The starting design was a 122-residue nanobody (VHH) modelled against a DUF2493 domain-containing protein from Cyanophyceae. Both chains are numbered sequentially, without an antibody numbering scheme.

Target: MLSIRTGMKVAIIGSRNYAKLHLVQKMVEVLPPGCILVSGGARGVDTIAEEAARSRGLTVQVFPAEWRKYGRGAGIRRNRDIIAHADVVLAFWNGMSPGTEHSIQLAKSLGKPVQVFQ

Starting design: QVQLVESGGGSVQPGGSLRLSCVVSGYTFNNLVIGWFRQVPGKGLEWVSGIFQIGSVTYYADSVKGRFTISQDNAKNTVYLQMNSLKPEDTAMYYCAAQPLSSTRSREYDYWGKGTQVTVSS

Structure prediction before any mutation:
Amino acid sequence: MLSIRTGMKVAIIGSRNYAKLHLVQKMVEVLPPGCILVSGGARGVDTIAEEAARSRGLTVQVFPAEWRKYGRGAGIRRNRDIIAHADVVLAFWNGMSPGTEHSIQLAKSLGKPVQVFQ
Amino acid sequence: QVQLVESGGGSVQPGGSLRLSCVVSGYTFNNLVIGWFRQVPGKGLEWVSGIFQIGSVTYYADSVKGRFTISQDNAKNTVYLQMNSLKPEDTAMYYCAAQPLSSTRSREYDYWGKGTQVTVSS
């Protein structure tokens, strides 16, 4: 069971094609006051989470992938920074995307609390 | 008709413990976000704790962290608030509230219980 408290850095990660975007929005809407949303700026999960967080007045910290610098590895590198920065990780995963799976496993290996939503 | 019924309130001395219960009927339990709020007379509602039923993610206000634990029993459609190390400033009417996961209304809870009184005094 994952517990979230006021002021925590909450990472939202997910599959670009995750279908249940209303769950992403609702989860962000119920976060405690003063939480910091940490996200990657991608379409889908990231964008929905960032918009919901801004609508609530939460601080949003975006870690964009540097595609021009790192090419196809840019997403994985950016996700590593997100996971390292976060206190807890909420992953919205379609069950297939390897980028989100890698981030879930990294969070577990670093001892970061992680909850997966499929 | 969605109903939330709180119980478990009472009087305790500082340092004591109480467990509040919120029994939910008339809606699919796992499709709700459920929270506890409290109100001291003459003051506004203060959010205390909540539970996101899918995944059982829990969250707490800073004023109760480490002392209160929210939990659930899906078989009984019940959410609990275990309150330990109670202080006089925890004295309030405690309300259980719920909103559907499908709700588009941010931070507004649609369904409310009638409340249960918690009193912490010597």

The nanobody's Thr58 and Tyr60 formed backbone hydrogen bonds with the target's N-terminal strand, at Leu2 and Ile4. In CDR2, Phe52, Val57 and Tyr59 covered a largely nonpolar patch that included target Ile4, Met27, Val30 and Phe117. CDR3 lay along a target helix, where binder Gln99 and Ser103 hydrogen-bonded to target Lys26, while binder Arg107 sat near target Arg56. All structures and effects described here came from computer prediction, with nothing measured in a laboratory.

The first design, F52Q/R107D, was predicted to diminish binding sharply relative to the start, which remained the working design. No reliable pose emerged. Binder Phe52 had rested against target Lys26, Met27 and Phe117, and Arg107 had hydrogen-bonded to the backbone of target Glu29 and Leu31. Losing either the ring or those bonds could have been responsible.

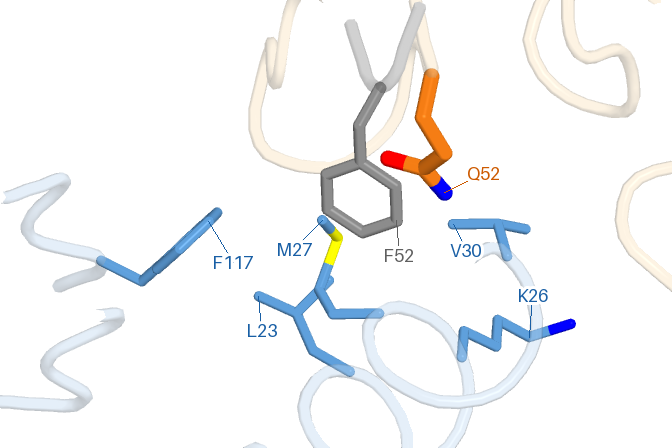
F52Q is shown with target Leu23, Lys26, Met27, Val30 and Phe117; in the close-ups, the old side chain is gray, the new one orange and the target blue. Here and below, any dashes link polar atoms that lie close in one sampled model; the text goes by what most predictions agree on, which may be fewer bonds.

V33A/G55R was also predicted to diminish binding greatly, and the model could not place it with confidence. Binder Val33 had only grazed target Lys26 and Val30, and Gly55 had grazed target Gln115. Such light contacts explain little, though arginine may have crowded a turn suited to glycine.

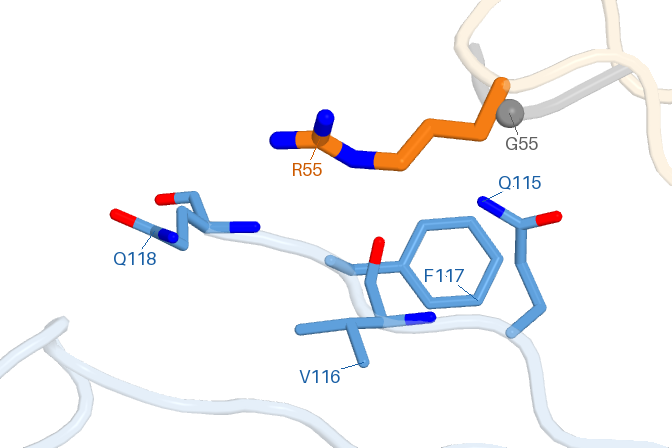
G55R is shown beside target Gln115, Val116, Phe117 and Gln118.

S56T/S106G was predicted to boost binding and became the working design. Binder Ser56 had leaned on target Met1, whereas Thr56 formed a backbone hydrogen bond with target Leu2. Gly106 exchanged serine's contact with target Glu29 for a backbone hydrogen bond to target Lys26. Threonine favors extended strands and glycine frees a loop to bend, so either could have helped.

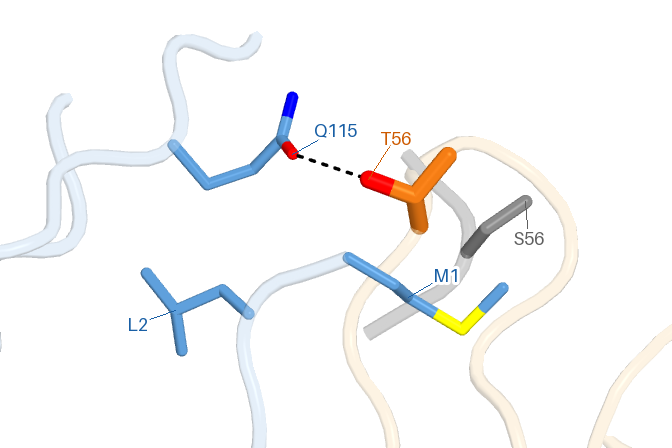
S56T is shown with target Met1, Leu2 and Gln115.

For F52Y/L101R, the prediction was greatly diminished binding. In the working design, Phe52 touched target Leu23, Lys26, Met27, Val30 and Phe117. Tyrosine hydrogen-bonded to the Leu23 backbone but no longer packed against Leu23 or Val30, and binder Arg101 largely lost leucine's contact with Leu23. Both substitutions brought polar groups to a nonpolar surface, a plausible shared cost.

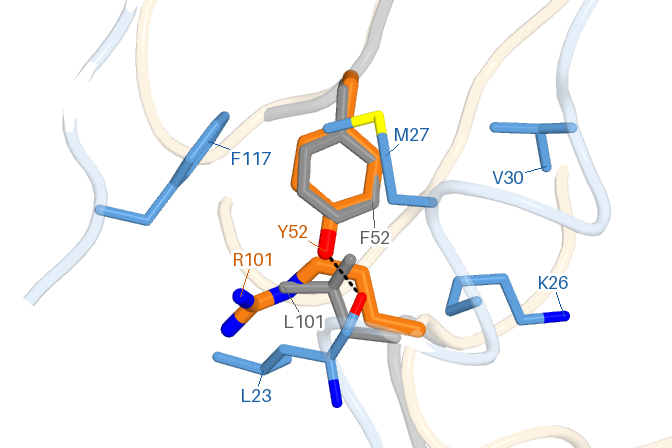
F52Y and L101R are shown with target Leu23, Lys26, Met27, Val30 and Phe117.

F52L alone was predicted to diminish binding severely. Leucine reached only target Met27 and Phe117, while binder Gln99 lost its packing against target Lys26 and Gly106 its hydrogen bond there. Hydrophobicity was evidently not enough; the broad, flat ring probably bridged the target's helix and strand.

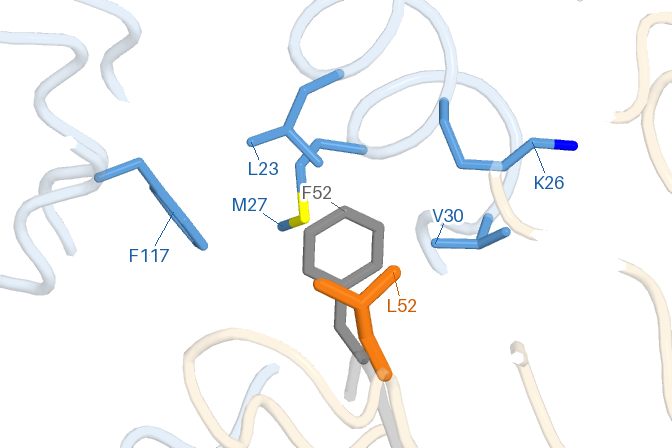
F52L is shown among target Leu23, Lys26, Met27, Val30 and Phe117.

With R107W, predicted binding diminished. Tryptophan still lay against target Arg56 and removed the pairing of like charges, but binder Gly106 lost its bond to target Lys26. Relieving an apparent repulsion did not pay, perhaps because arginine suited the local loop geometry better.

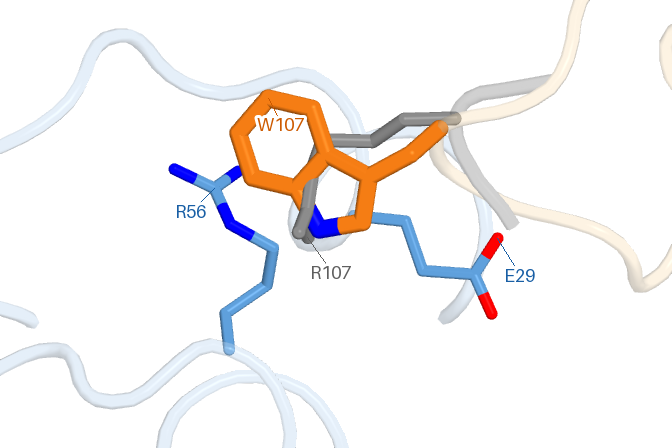
R107W is shown beside target Glu29 and Arg56.

F52S/G106P was predicted to diminish binding drastically and yielded no dependable pose. Serine removed the ring that had spanned the target's nonpolar patch. Proline, rigid and lacking a backbone NH, may also have disrupted the loop where binder Gly106 had bonded to target Lys26.

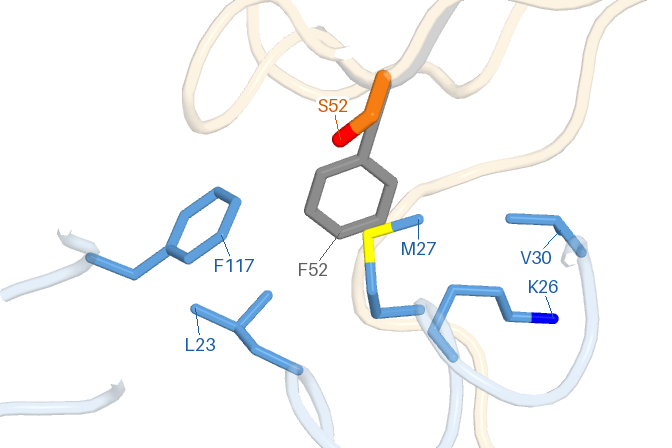
F52S, laid onto the earlier design's pose, is shown with target Leu23, Lys26, Met27, Val30 and Phe117.

Binding was predicted to diminish with L101M/R107K. Binder Met101 kept the contact with target Leu23, and Lys107 kept a positive charge against target Arg56, although binder Thr56 lost its backbone bond to target Leu2. These similar contacts leave the decline largely unexplained.

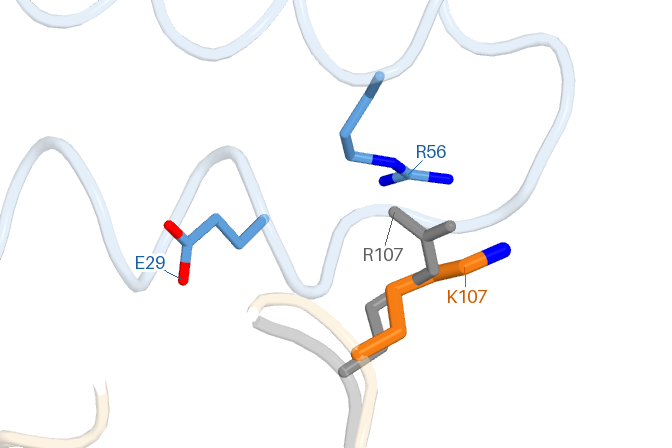
R107K is shown beside target Glu29 and Arg56.

T56D/V57I left predicted binding essentially unchanged and was not retained. Binder Asp56 rested on target Met1 instead of bonding to Leu2. Ile57 kept valine's contacts with target Ile4 and Gln115, and traded Met27 for Leu2 and Phe117, which binder Phe52 ceased to touch. The extra carbon seemed to redistribute packing without improving it.

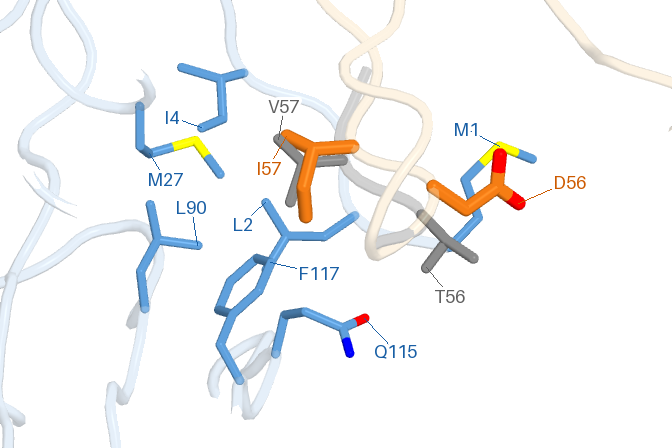
V57I and T56D are shown with target Met1, Leu2, Ile4, Met27, Leu90, Gln115 and Phe117.

F52Y/V57W was predicted to diminish binding steeply, with no trustworthy pose. Binder Phe52 and Val57 had shared target Met27, so enlarging both may have overfilled the site. Tyrosine had already appeared in an unfavorable design, however, and tryptophan's own effect remained unknown.

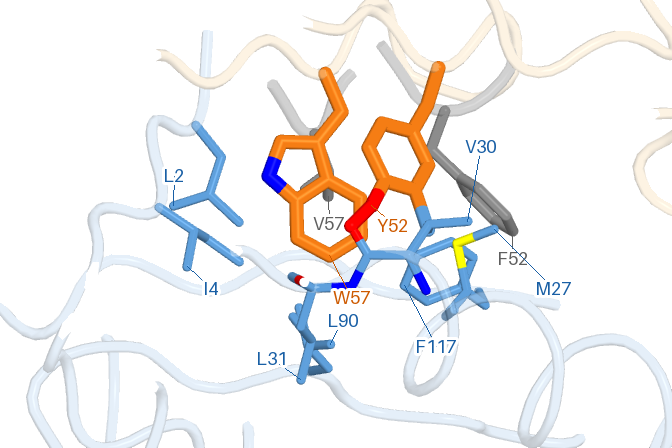
V57W and F52Y are shown with target Leu2, Ile4, Met27, Val30, Leu31, Leu90 and Phe117.

V57T/Q99G likewise greatly diminished predicted binding and could not be placed reliably. Threonine put a hydroxyl where binder Val57 had met target Ile4 and Met27. Glycine removed the Gln99 side chain that had packed against and hydrogen-bonded to target Lys26. Either change could have been costly.

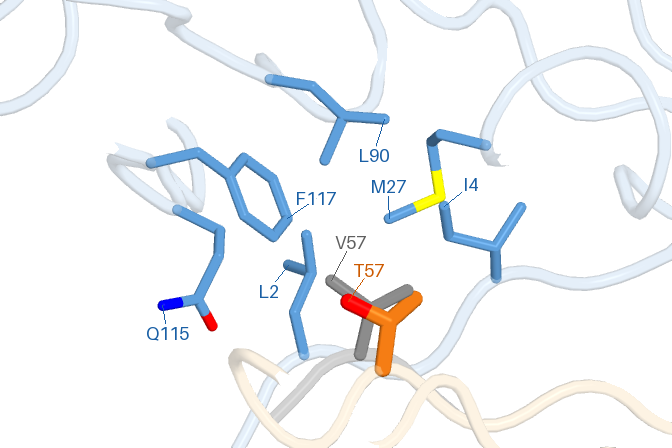
V57T is shown with target Leu2, Ile4, Met27, Leu90, Gln115 and Phe117.

I51L/G106R was predicted to diminish binding. Binder Leu51 only brushed target Met1, which isoleucine had packed against. Arg106 reached target Glu29 and Arg56 but gave up glycine's backbone bond to Lys26, suggesting that added side-chain contact did not make up for the losses.

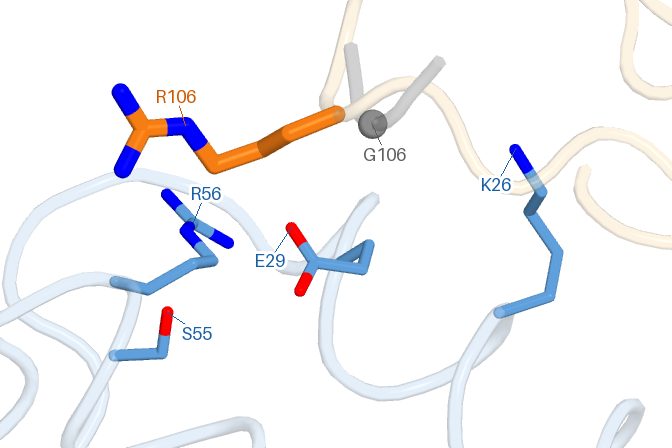
G106R is shown with target Lys26, Glu29, Ser55 and Arg56.

V33W/R107A was predicted to diminish binding heavily, and its pose was uncertain. Binder Val33 had fitted against target Lys26, where tryptophan may have been too bulky, while Ala107 lacked arginine's reach toward target Arg56. The two effects could not be separated.

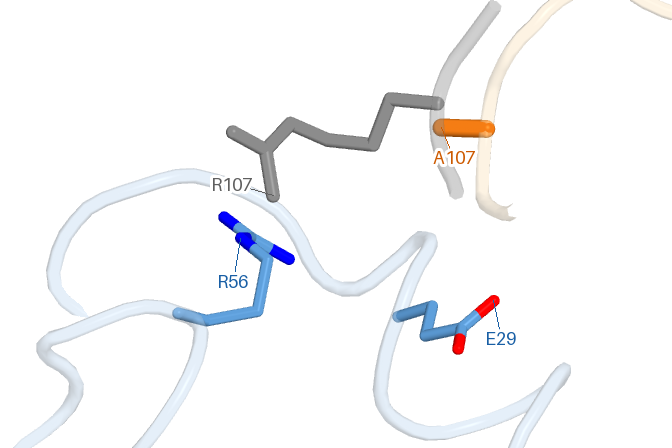
R107A is shown beside target Glu29 and Arg56.

F52V on its own diminished predicted binding. Of phenylalanine's target partners, valine kept only Met27, and binder Gln99 again stopped packing against target Lys26. This supported a role for the ring's coverage, although the contacts do not explain why valine cost less than leucine.

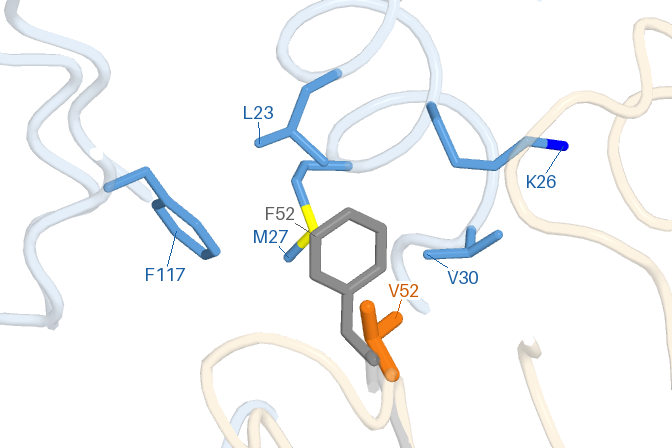
F52V is shown among target Leu23, Lys26, Met27, Val30 and Phe117.

S103D made no appreciable difference to predicted binding and was set aside. Like serine, binder Asp103 bonded to target Lys26 through its backbone. No salt bridge appeared, which may be why a negative charge near the lysine brought no gain.

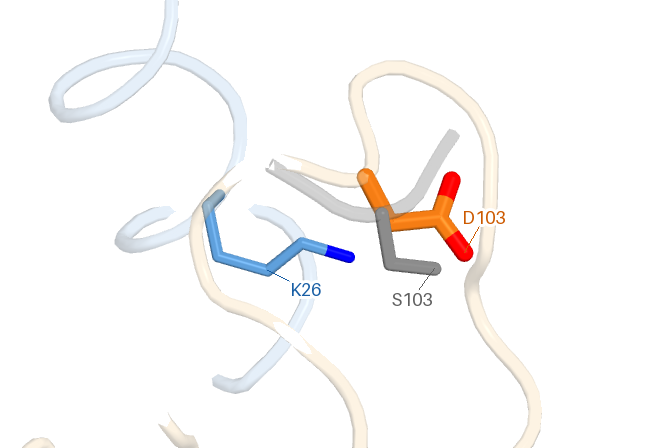
S103D is shown beside target Lys26.

N31E/S102T was predicted to boost binding and was carried forward as the working design. Neither asparagine nor glutamate at binder position 31 made steady contact, and Thr102 merely skimmed target His22, where serine had had no steady partner. Binder Trp47 even lost target Pro33, so the contacts do not account for the gain.

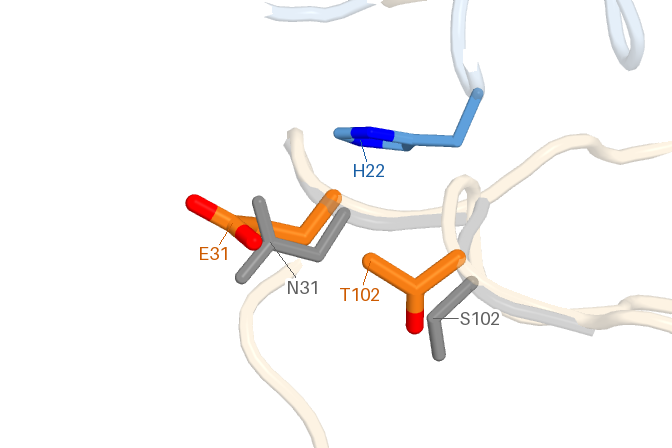
S102T and N31E are shown with target His22.

Adding Q53V boosted predicted binding and gave the next working design. Binder Gln53 had grazed target Phe117, and valine made no steady contact. Elsewhere, binder Val33 gained target Val30, Tyr59 gained Met27 and Thr58 bonded to the Leu2 backbone, while Thr56 lost its contacts with Leu2, Gln115 and Phe117. The benefit was probably indirect, through a reseating of CDR2.

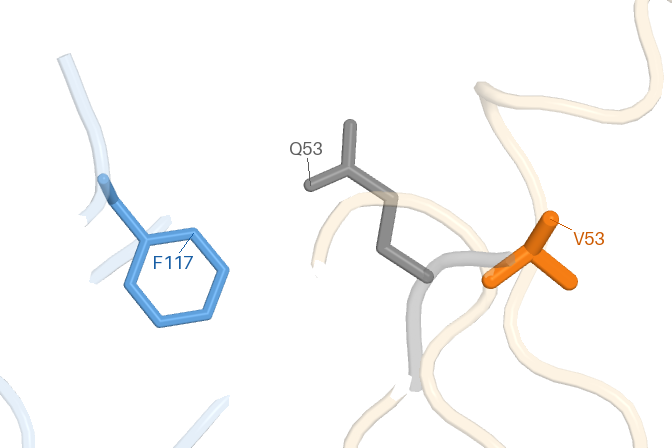
Q53V is shown near target Phe117.

With Y59M/L101V, binding was predicted to receive a boost, and both substitutions entered the working design. Binder Met59 kept target Met27, Val30 and Pro32 but released Ile4 and Leu31, while Val101 preserved leucine's contact with target Leu23. Flexible methionine or compact valine may have fitted better, despite a narrower set of contacts.

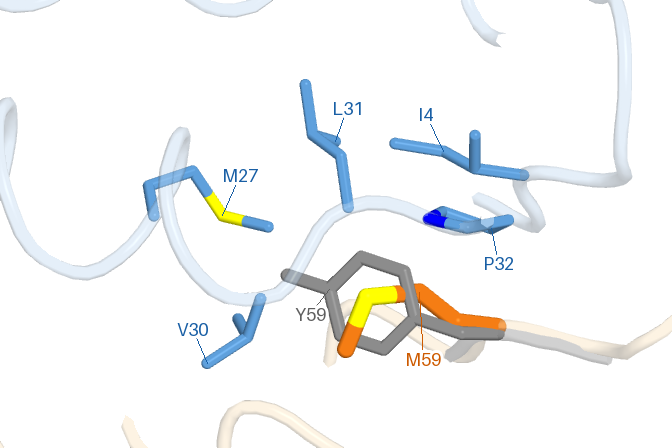
Y59M is shown with target Ile4, Met27, Val30, Leu31 and Pro32.

M59Y/G106S, which restored two starting residues, was predicted to diminish binding, so the working design stood. Binder Tyr59 regained target Ile4 and Leu31 but lost Met27, while binder Phe52 lost target Phe117 and Trp47 lost Pro33. Ser106 kept the backbone bond to target Lys26. Tyrosine may have displaced its neighbors, although a cost from serine could not be excluded.

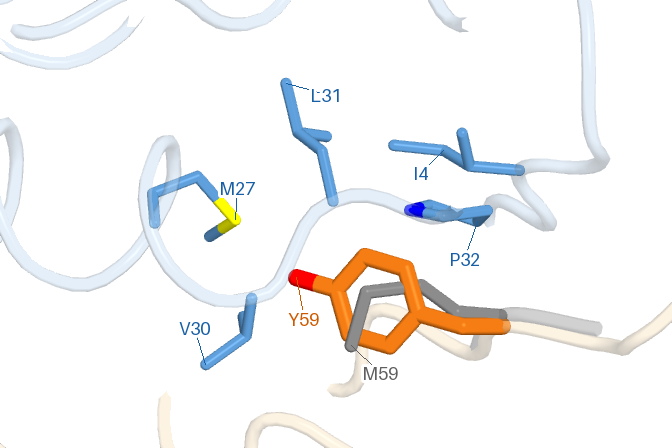
M59Y is shown with target Ile4, Met27, Val30, Leu31 and Pro32.

The best design overall therefore carried N31E/Q53V/S56T/Y59M/L101V/S102T/S106G. It was predicted to boost binding greatly over the start, with a confidently modelled interface.

Final design: QVQLVESGGGSVQPGGSLRLSCVVSGYTFNELVIGWFRQVPGKGLEWVSGIFVIGTVTMYADSVKGRFTISQDNAKNTVYLQMNSLKPEDTAMYYCAAQPVTSTRGREYDYWGKGTQVTVSS

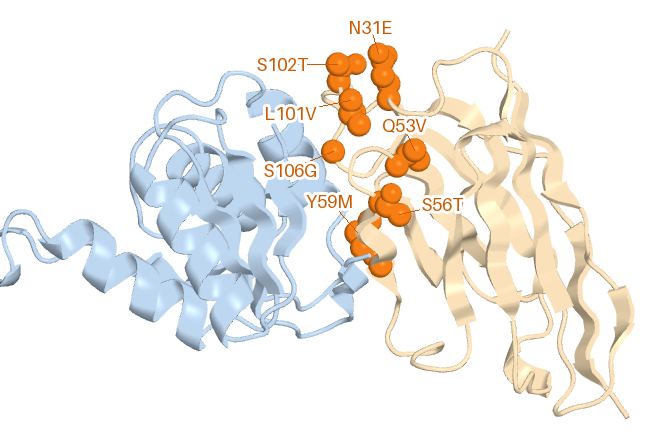
The final complex shows the target in pale blue, the binder in pale orange and the side chains that differ from the start as orange spheres.

For this target, the predictions favored a binder that paired backbones with the N-terminal strand, through Thr58 and Tyr60, and covered the nonpolar patch around target Met27, Val30 and Phe117. Phenylalanine at binder position 52 was the clearest preference, since both isolated replacements diminished predicted binding. Around it, the favored design had valine at 57, methionine at 59, valine at 101 against target Leu23, and framework Trp47 over target Pro32 and Pro33. Valine at 53 appeared to help indirectly.

At target Lys26, the predictions favored binder Val33 for packing, Gln99 for hydrogen bonding, and backbone bonds from positions 103 and 106, with glycine at the latter. They also favored keeping Arg107, despite the neighboring target arginine. The changes to avoid were shrinking Phe52, replacing Arg107 and, on the weaker evidence of paired substitutions, putting polar groups on the nonpolar patch or bulky side chains at binder positions 33, 55, 57 and 106.